# Nanobody recognition of an archaeal acylphosphatase

A protein surface rich in lysine sets a binder an awkward chemical problem. Charged tips favor water, whereas the hydrocarbon stems beneath them and neighboring nonpolar residues favor burial. The site studied here, on the acylphosphatase of a Candidatus Woesearchaeota archaeon, presented this mixture across a helix and adjacent β-strands. Nothing was assayed: all structures and effects on binding were predicted by a model.

Target sequence: MITAQIIINGLVQGVSFRYYTKKTALSLGLTGFVKNLKDGSVEIVVRGNKDNINKLINWCKKGSEQAKVENVKIKEINLIEKFNLFEIRY

Starting nanobody sequence: EVQLVESGGGLVEAGGSLRLSCVASGLSLSSASLAWFRQVPGQEREFVSHIFTILSRTYYADSVKGRFTISRDNAKNAMYLQMNELKPDDTAVYYCAASEWWDLKPKIPGAYDFWGQGTQVTVSS

Predicted starting complex, target first:
């Protein structure tokens, strides 16, 4: 079990990216959240097993159909917050 | 202040082996994105090997696959490059590189925030 922070840059807001991130994360049994950042990027904080987090990262390389993903950065973090499910945050 | 210090370079005959070491201070290598690059004078830094430490994945340039092995030792906060079956074309200054963030383009020098000063590897025929 690890917690990862993922930052996605590109044309990734206003293209249903967060909706499909949530759908993918729930199907993988992952917990956490996805939100838009002020600089136009998308932030994901996700907790789960490494293999399923890797599957989410692979999805993020392409993203939603209308998204144009230019870069993905990942960092392991230590976070006290507990997540019940995976949610969209505003 | 983050510092990366390479060692283990030297002169070796073709077909020989060397083990490079990179010891870090000010940064924990256990969770960092780690890489080796090399550079011949007048050329840009060339990717050699990368560890995605979060997912425990290793990657190699085609020119070194099967001959080089990247590894780390968390207790010593160190990264290593075992270089076997060395060729004259492997002659270069070898640099260790690190970042707190893993980038999906790990073969580009810009993916790394911290760099060592380099260690010379010279392979004679």
């Amino acid at each position: 079990m690890i917690t990862a922070q993922i930052i996605i840059n590109g044309l990734v807001q206003g293209v249903s990216f967060r909706y499909y991130t949530k759908k993918t994360a729930l199907s993988l049994g992952l917990t956490g959240f996805v939100k838009n950042l002020k600089d136009g990027s998308v932030e994901i904080v996700v907790r789960g097993n490494k293999d399923n987090i890797n599957k989410l990262i692979n999805w993020c390389k392409k993203g939603s159909e209308q998204a144009k993903v230019e870069n993905v950065k990942i960092k392991e973090i230590n976070l006290i917050e507990k997540f019940n499910l995976f949610e969209i945050r505003y | 202040e983050v510092q990366l210090v390479e060692s283990g370079g030297g002169l070796v005959e073709a077909g020989g082996s060397l083990r490079l070491s990179c010891v870090a201070s000010g940064l924990s290598l256990s969770s960092a994105s780690l890489a080796w690059f090399r550079q011949v004078p007048g050329q840009e830094r060339e990717f050699v090997s990368h560890i995605f430490t979060i997912l425990s994945r290793t990657y190699y340039a085609d020119s070194v696959k099967g001959r080089f092995t990247i590894s780390r030792d968390n207790a010593k906060n160190a990264m290593y490059l075992q270089m076997n079956e060395l060729k004259p074309d492997d002659t270069a200054v070898y640099y260790c590189a690190a970042s707190e963030w893993w980038d999906l383009k790990p073969k580009i020098p810009g993916a790394y925030d911290f760099w060592g000063q380099g260690t010379q590897v010279t392979v004679s025929s």

Residues were numbered sequentially along each chain, without an antibody numbering scheme. The nanobody met the target through its CDR2 and CDR3 loops. In each round, a script edited the working design, meaning the best so far, and the variant was compared with it.

## Round 1: binder position 53

The edit put serine in place of Thr53, a CDR2 residue with no persistent target contact. Predicted affinity was much higher, and Ser53 entered the working design.

The Ser53 backbone hydrogen-bonded to target Lys50. Binder Arg57 and the backbone of binder Leu55 both bonded to target Asn54, although Arg57 also approached the like-charged target Lys61, and binder Ile54 left target Lys75. Removing threonine's β-branch may have let the loop settle against the helix.

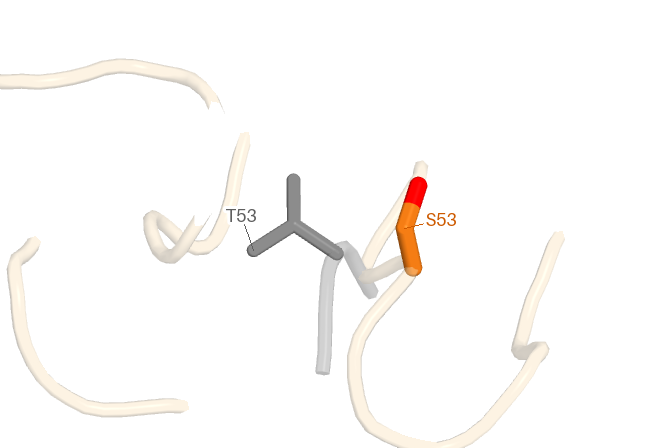
Serine (orange) in place of binder Thr53 (gray), with no target residue, blue in these close-ups, near enough to be drawn. Throughout, dashed lines are the polar contacts of just the one model drawn; the description keeps to bonds found in a majority of the models.

## Round 2: binder position 104

Serine was tried in place of Leu104, which lay in CDR3 against target Lys61 and Val72 and paired with the Val72 backbone. The variant ranked better and became the working design.

Ser104 kept the pairing and packing with Val72 and added a side-chain hydrogen bond to its backbone. That bond may have outweighed the contacts given up: position 104 with target Lys61, binder Ser53 with target Lys50, and binder Ile54 with target Glu76.

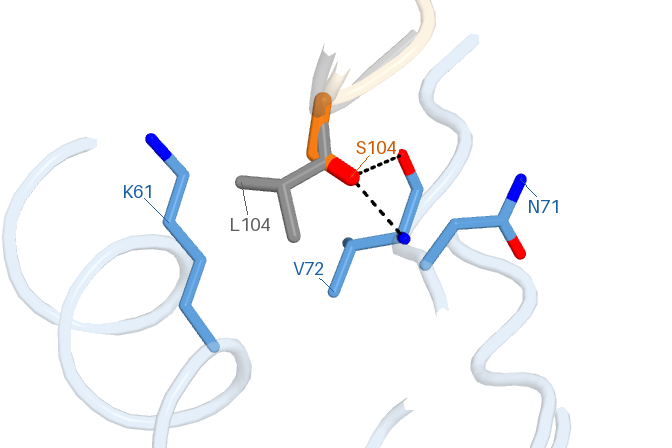
Serine in place of binder Leu104, with target Lys61, Asn71 and Val72.

## Round 3: binder positions 57 and 101

This round combined glutamine in place of Arg57 with asparagine in place of Trp101. Arg57, in CDR2, had hydrogen-bonded to target Asn54 and Asn58 near Lys61, while Trp101, in CDR3, had covered target Gln5, Ile7, Lys73, Ile74 and Lys75. The variant was expected to be a far weaker binder and was discarded.

It could not be placed reliably on the target. Losing the broad indole ring was a plausible cause, but this round could not separate the edits.

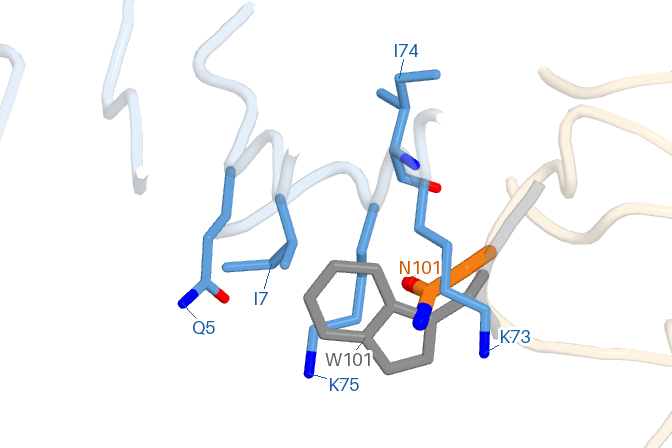
Asparagine in place of binder Trp101, overlaid on the earlier pose, with target Gln5, Ile7, Lys73, Ile74 and Lys75.

## Round 4: binder position 57

Glycine in place of Arg57 removed the side chain that bonded to target Asn54 and Asn58. Predicted affinity was essentially unchanged, and arginine stayed.

Gly57 made no lasting contact, and binder Leu55 parted from target Asn54. Binder Ser53, however, bonded to target Lys50 and Glu76, and binder Ile54 reached target Ile2. These gains, with relief of the repulsion from target Lys61, may have offset the losses.

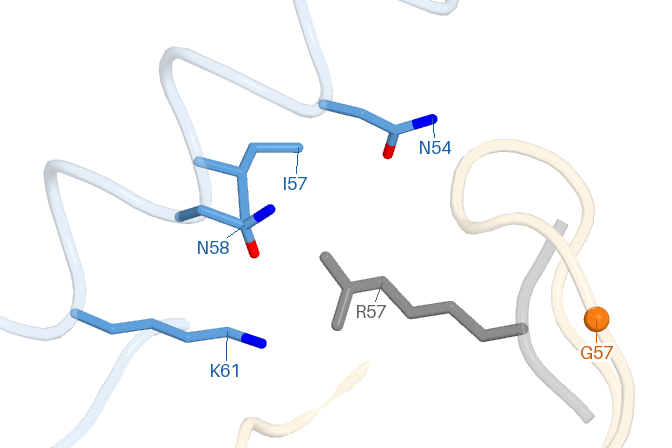
Glycine in place of binder Arg57, with target Asn54, Ile57, Asn58 and Lys61.

## Round 5: binder positions 57 and 104

Lysine in place of Arg57 was paired with tryptophan in place of Ser104. The arginine had bonded to target Asn54 and Asn58, and the serine to the target Val72 backbone. Together the edits were predicted to improve binding, and both were carried forward.

Lys57 kept the bond to Asn54 and remained near target Lys61. Trp104 preserved the backbone pairing and spread across target Lys61, Val69, Glu70, Asn71 and Val72, while binder Ile54 regained target Glu76. Broader packing offered a likely explanation, although neither edit could be credited alone.

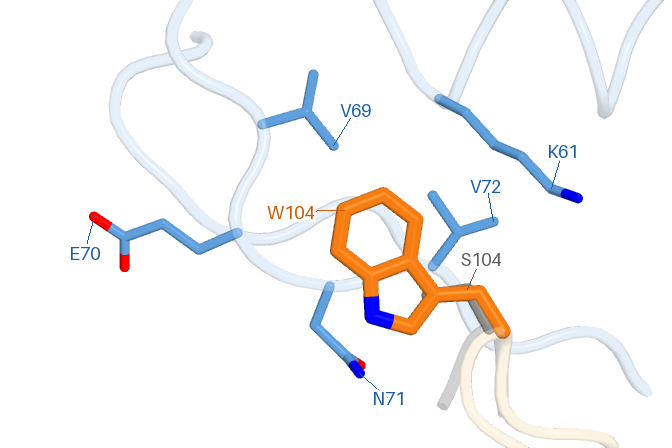
Tryptophan in place of binder Ser104, with target Lys61, Val69, Glu70, Asn71 and Val72.

## Round 6: binder position 101

The edit was lysine in place of Trp101, whose ring rested on target Gln5, Ile7 and Lys73 to Lys75. The variant ranked far worse and was rejected.

No dependable binding pose emerged. Lysine lacks a flat nonpolar face and would bring positive charge beside the target's lysines. Since uncharged asparagine had accompanied a similar result in round 3, loss of the ring was the simplest shared explanation.

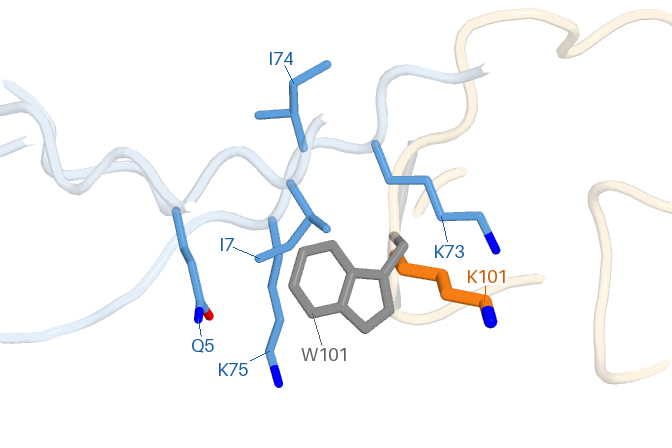
Lysine in place of binder Trp101, overlaid on the earlier pose, with target Gln5, Ile7, Lys73, Ile74 and Lys75.

## Round 7: binder position 56

Glutamine was introduced in place of Ser56, a CDR2 residue that only grazed target Lys50. The ranking hardly moved, and serine was retained.

Gln56 brushed target Lys50, Asp51 and Asn54 without engaging them firmly, suggesting a position at the solvent-exposed rim.

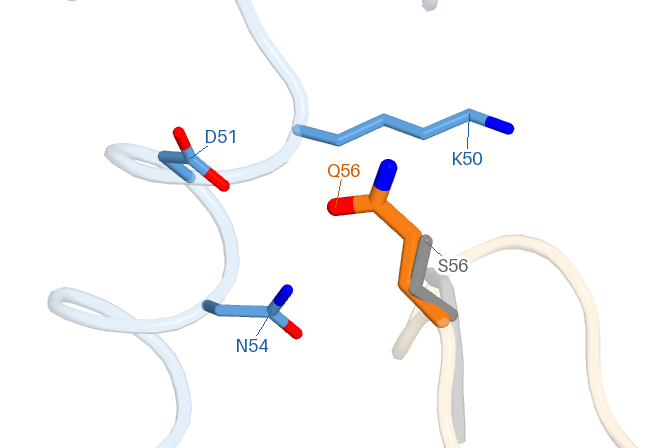
Glutamine in place of binder Ser56, with target Lys50, Asp51 and Asn54.

## Round 8: binder position 54

Leucine was tested in place of Ile54, which leaned from CDR2 against target Glu76. The designs performed alike in silico, so isoleucine remained.

Leu54 touched target Ile2 as well as Glu76, and binder Leu55 met target Ile57. Either isomer apparently supplied adequate nonpolar surface.

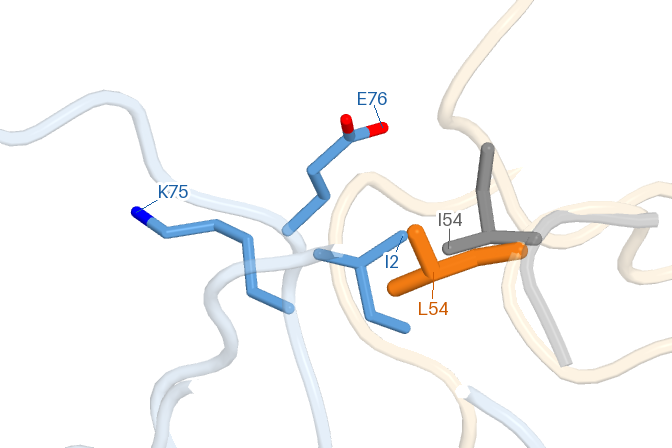
Leucine in place of binder Ile54, with target Ile2, Lys75 and Glu76.

## Round 9: binder position 57

Alanine in place of Lys57 removed a side chain that bonded to target Asn54 and lay near target Lys61. No appreciable change in binding was predicted, and lysine was kept.

Ala57 had no stable partner, and binder Leu55 lost its bond to Asn54. Binder Phe52, Ser53 and Ile54 gained contacts with target Ile74, Lys50 and Ile2, respectively. As with glycine, the losses seemed balanced by new contacts and reduced repulsion.

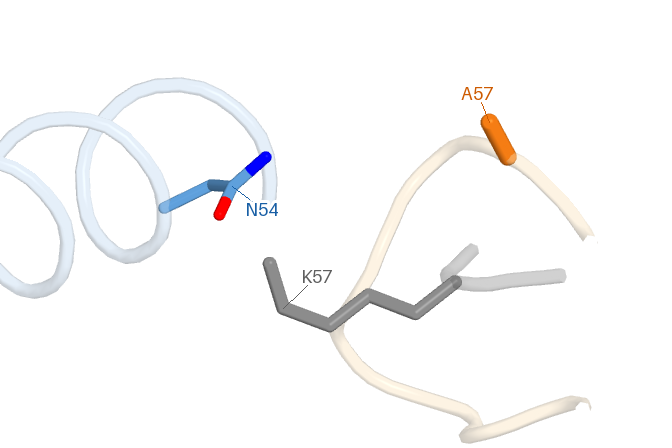
Alanine in place of binder Lys57, with target Asn54.

## Round 10: binder position 103

The edit placed valine in place of Asp103, a CDR3 residue hydrogen-bonded to target Asn71. This was predicted to impair binding severely and was not adopted.

Val103 only skimmed target Val72 and Lys73. Binder Phe52 gained contact with target Ile74, while binder Leu55 lost its bond to target Asn54. Valine offered neither a hydrogen-bonding side chain nor a negative charge for this lysine-rich surface, which probably accounted for the decline.

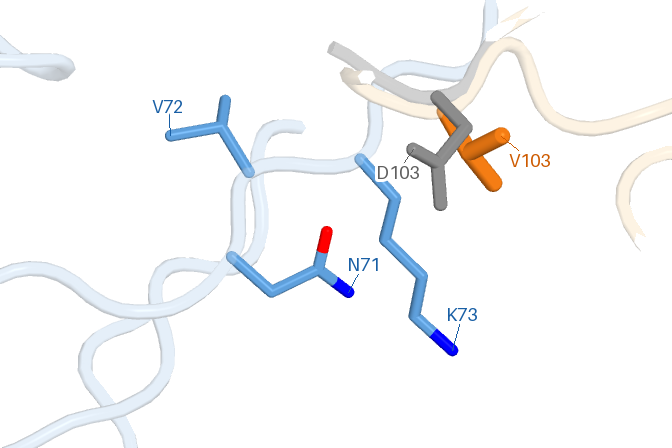
Valine in place of binder Asp103, with target Asn71, Val72 and Lys73.

## Round 11: binder position 104

Leucine was tried in place of Trp104, which spanned target Lys61 and Val69 to Val72. The variant greatly underperformed in silico, and tryptophan stayed.

Leu104 retained Lys61 and Val72, including the backbone pairing, but missed Val69, Glu70 and Asn71. The bond from binder Leu55 to target Asn54 also disappeared. Size alone could not explain this position, since serine had also surpassed leucine. Leucine perhaps fell short because it provided neither serine's extra hydrogen bond nor tryptophan's coverage.

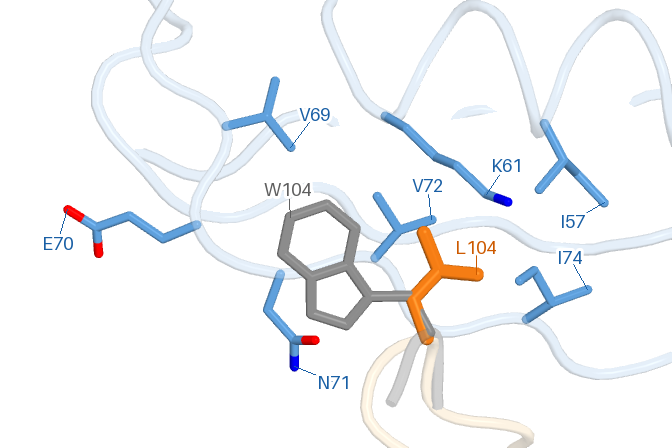
Leucine in place of binder Trp104, with target Ile57, Lys61, Val69, Glu70, Asn71, Val72 and Ile74.

## Round 12: binder position 53

Tryptophan was introduced in place of Ser53, by then only in glancing contact with target Lys50. Predicted affinity was similar, and serine remained.

Trp53 found no regular partner, although binder Leu55 settled against Lys50. Tolerance of so large a residue suggested that threonine's drawback had been its branching rather than its bulk.

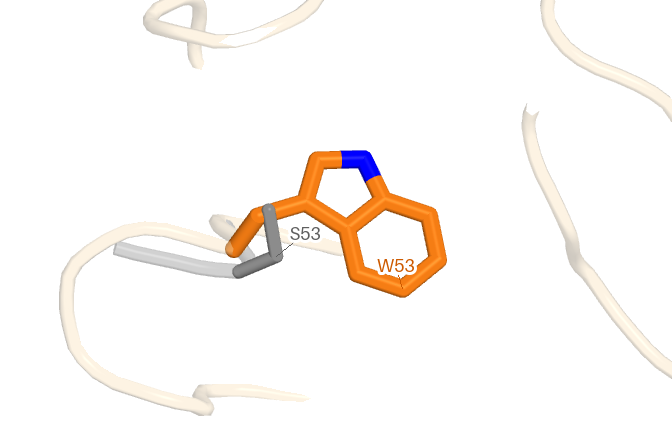
Tryptophan in place of binder Ser53, with no target residue near enough to be drawn.

## Round 13: binder position 55

The edit was methionine in place of Leu55, whose backbone bonded from CDR2 to target Asn54. The variant was expected to be a weaker binder and was set aside.

Met55 lay against target Lys50, Ile53 and Asn54 without that bond, and binder Ile54 reached target Lys75. Ordering a more flexible side chain may have been costly. The missing bond was an incomplete explanation, having been lost harmlessly in rounds 4 and 9.

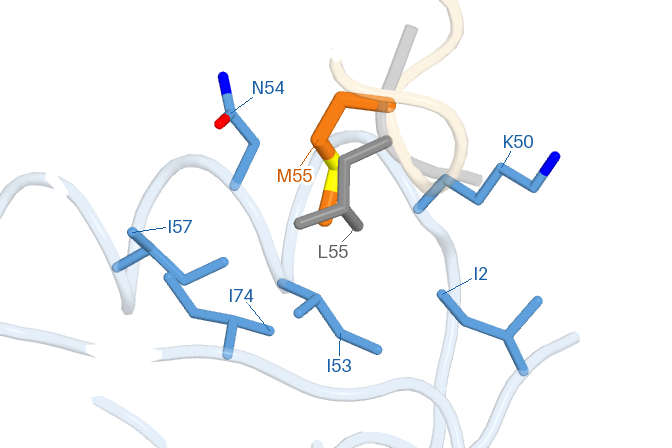
Methionine in place of binder Leu55, with target Ile2, Lys50, Ile53, Asn54, Ile57 and Ile74.

## Round 14: binder position 102

Valine was tested in place of Trp102, a CDR3 residue that rested against target Ile74 and paired with its backbone. Predicted affinity was much lower, so tryptophan was retained.

Val102 kept both interactions, and only the bond between binder Leu55 and target Asn54 was lost. The contacts did not explain so large an effect, though the indole may have buried more surface or supported the loop.

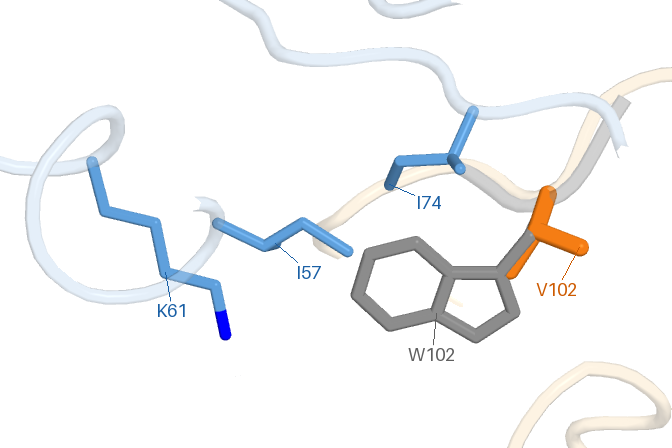
Valine in place of binder Trp102, with target Ile57, Lys61 and Ile74.

## Round 15: binder position 52

Tyrosine in place of Phe52 added a hydroxyl to a CDR2 ring that lightly touched target Ile74. The variant ranked about level and was not taken forward.

Tyr52 grazed target Ile74, Lys75 and Glu76, and binder Leu55 contacted target Ile57. The hydroxyl apparently found no firm partner.

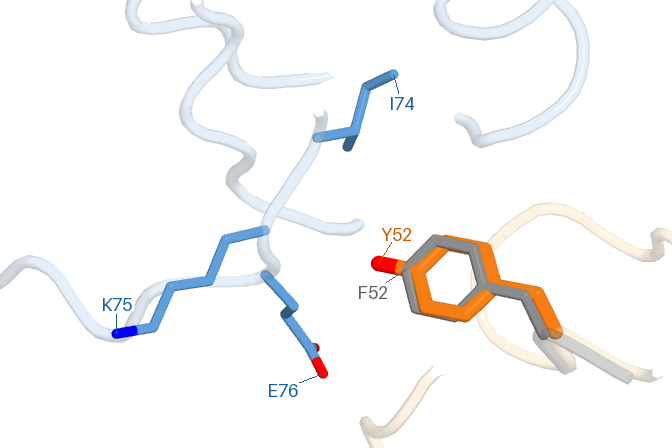
Tyrosine in place of binder Phe52, with target Ile74, Lys75 and Glu76.

## Round 16: binder position 103

Threonine was tried in place of Asp103, the hydrogen-bond partner of target Asn71. The variant ranked far worse, and aspartate stayed.

Thr103 made only marginal contact with target Asn71, Val72 and Lys73, so a hydroxyl evidently could not replace the carboxylate. Threonine and valine are both uncharged and β-branched, leaving the roles of bonding, charge and shape unresolved.

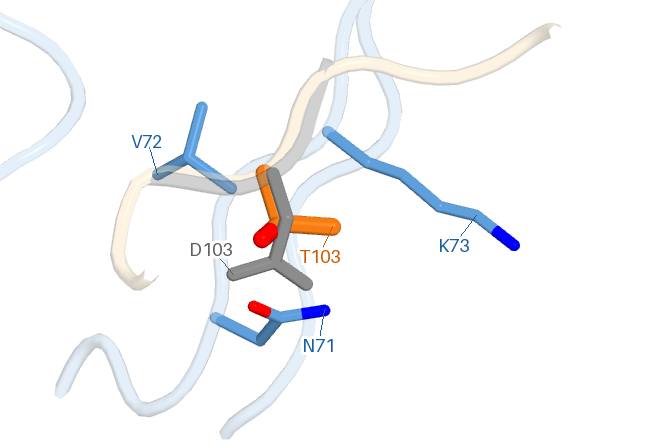
Threonine in place of binder Asp103, with target Asn71, Val72 and Lys73.

## Round 17: binder position 56

The edit put tryptophan in place of Ser56, at the fringe of target Lys50. Predicted binding was little altered, and serine was kept.

Trp56 lay against target Lys50 and Asp51, and binder Asp103 formed a salt bridge with target Lys73. These additions brought no evident benefit, perhaps because they were largely exposed to water.

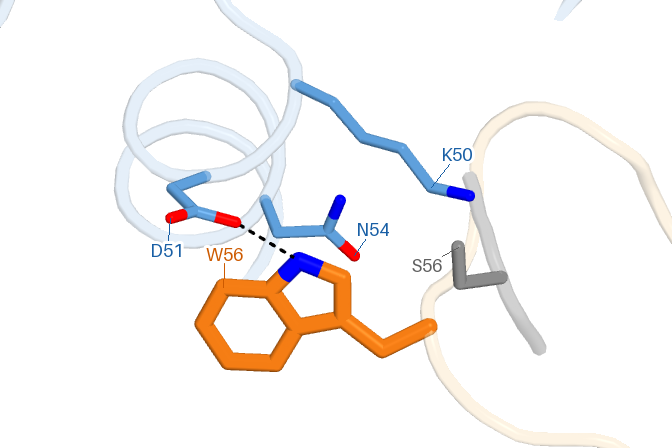
Tryptophan in place of binder Ser56, with target Lys50, Asp51 and Asn54.

## What the predictions favored

The best design overall arose in round 5, carrying serine in place of Thr53, lysine in place of Arg57 and tryptophan in place of Leu104. It ranked far better than the starting nanobody, and its interface was modelled with confidence.

Final nanobody sequence: EVQLVESGGGLVEAGGSLRLSCVASGLSLSSASLAWFRQVPGQEREFVSHIFSILSKTYYADSVKGRFTISRDNAKNAMYLQMNELKPDDTAVYYCAASEWWDWKPKIPGAYDFWGQGTQVTVSS

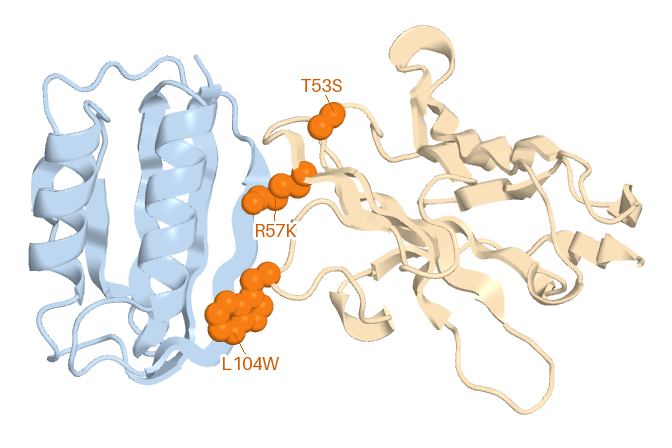
The final complex, with the target pale blue, the binder pale orange and side chains that differ from the start as orange spheres.

Binder positions 101 to 104 in CDR3 carried the predicted interface, pairing with the target backbone at Val72 and Ile74. The predictions favored tryptophan at 101 over target Ile7 and its neighbors, tryptophan at 102 against target Ile74, aspartate at 103 beside target Asn71, and tryptophan at 104 across target Lys61 and Val69 to Val72.

CDR2 was more permissive. Leucine was preferred to methionine at binder position 55 and serine to threonine at 53, while the single edits at 52, 54, 56 and 57 made little difference. Above all, the predictions argued against trading the three interface tryptophans for smaller side chains or replacing binder Asp103 with an uncharged, β-branched residue.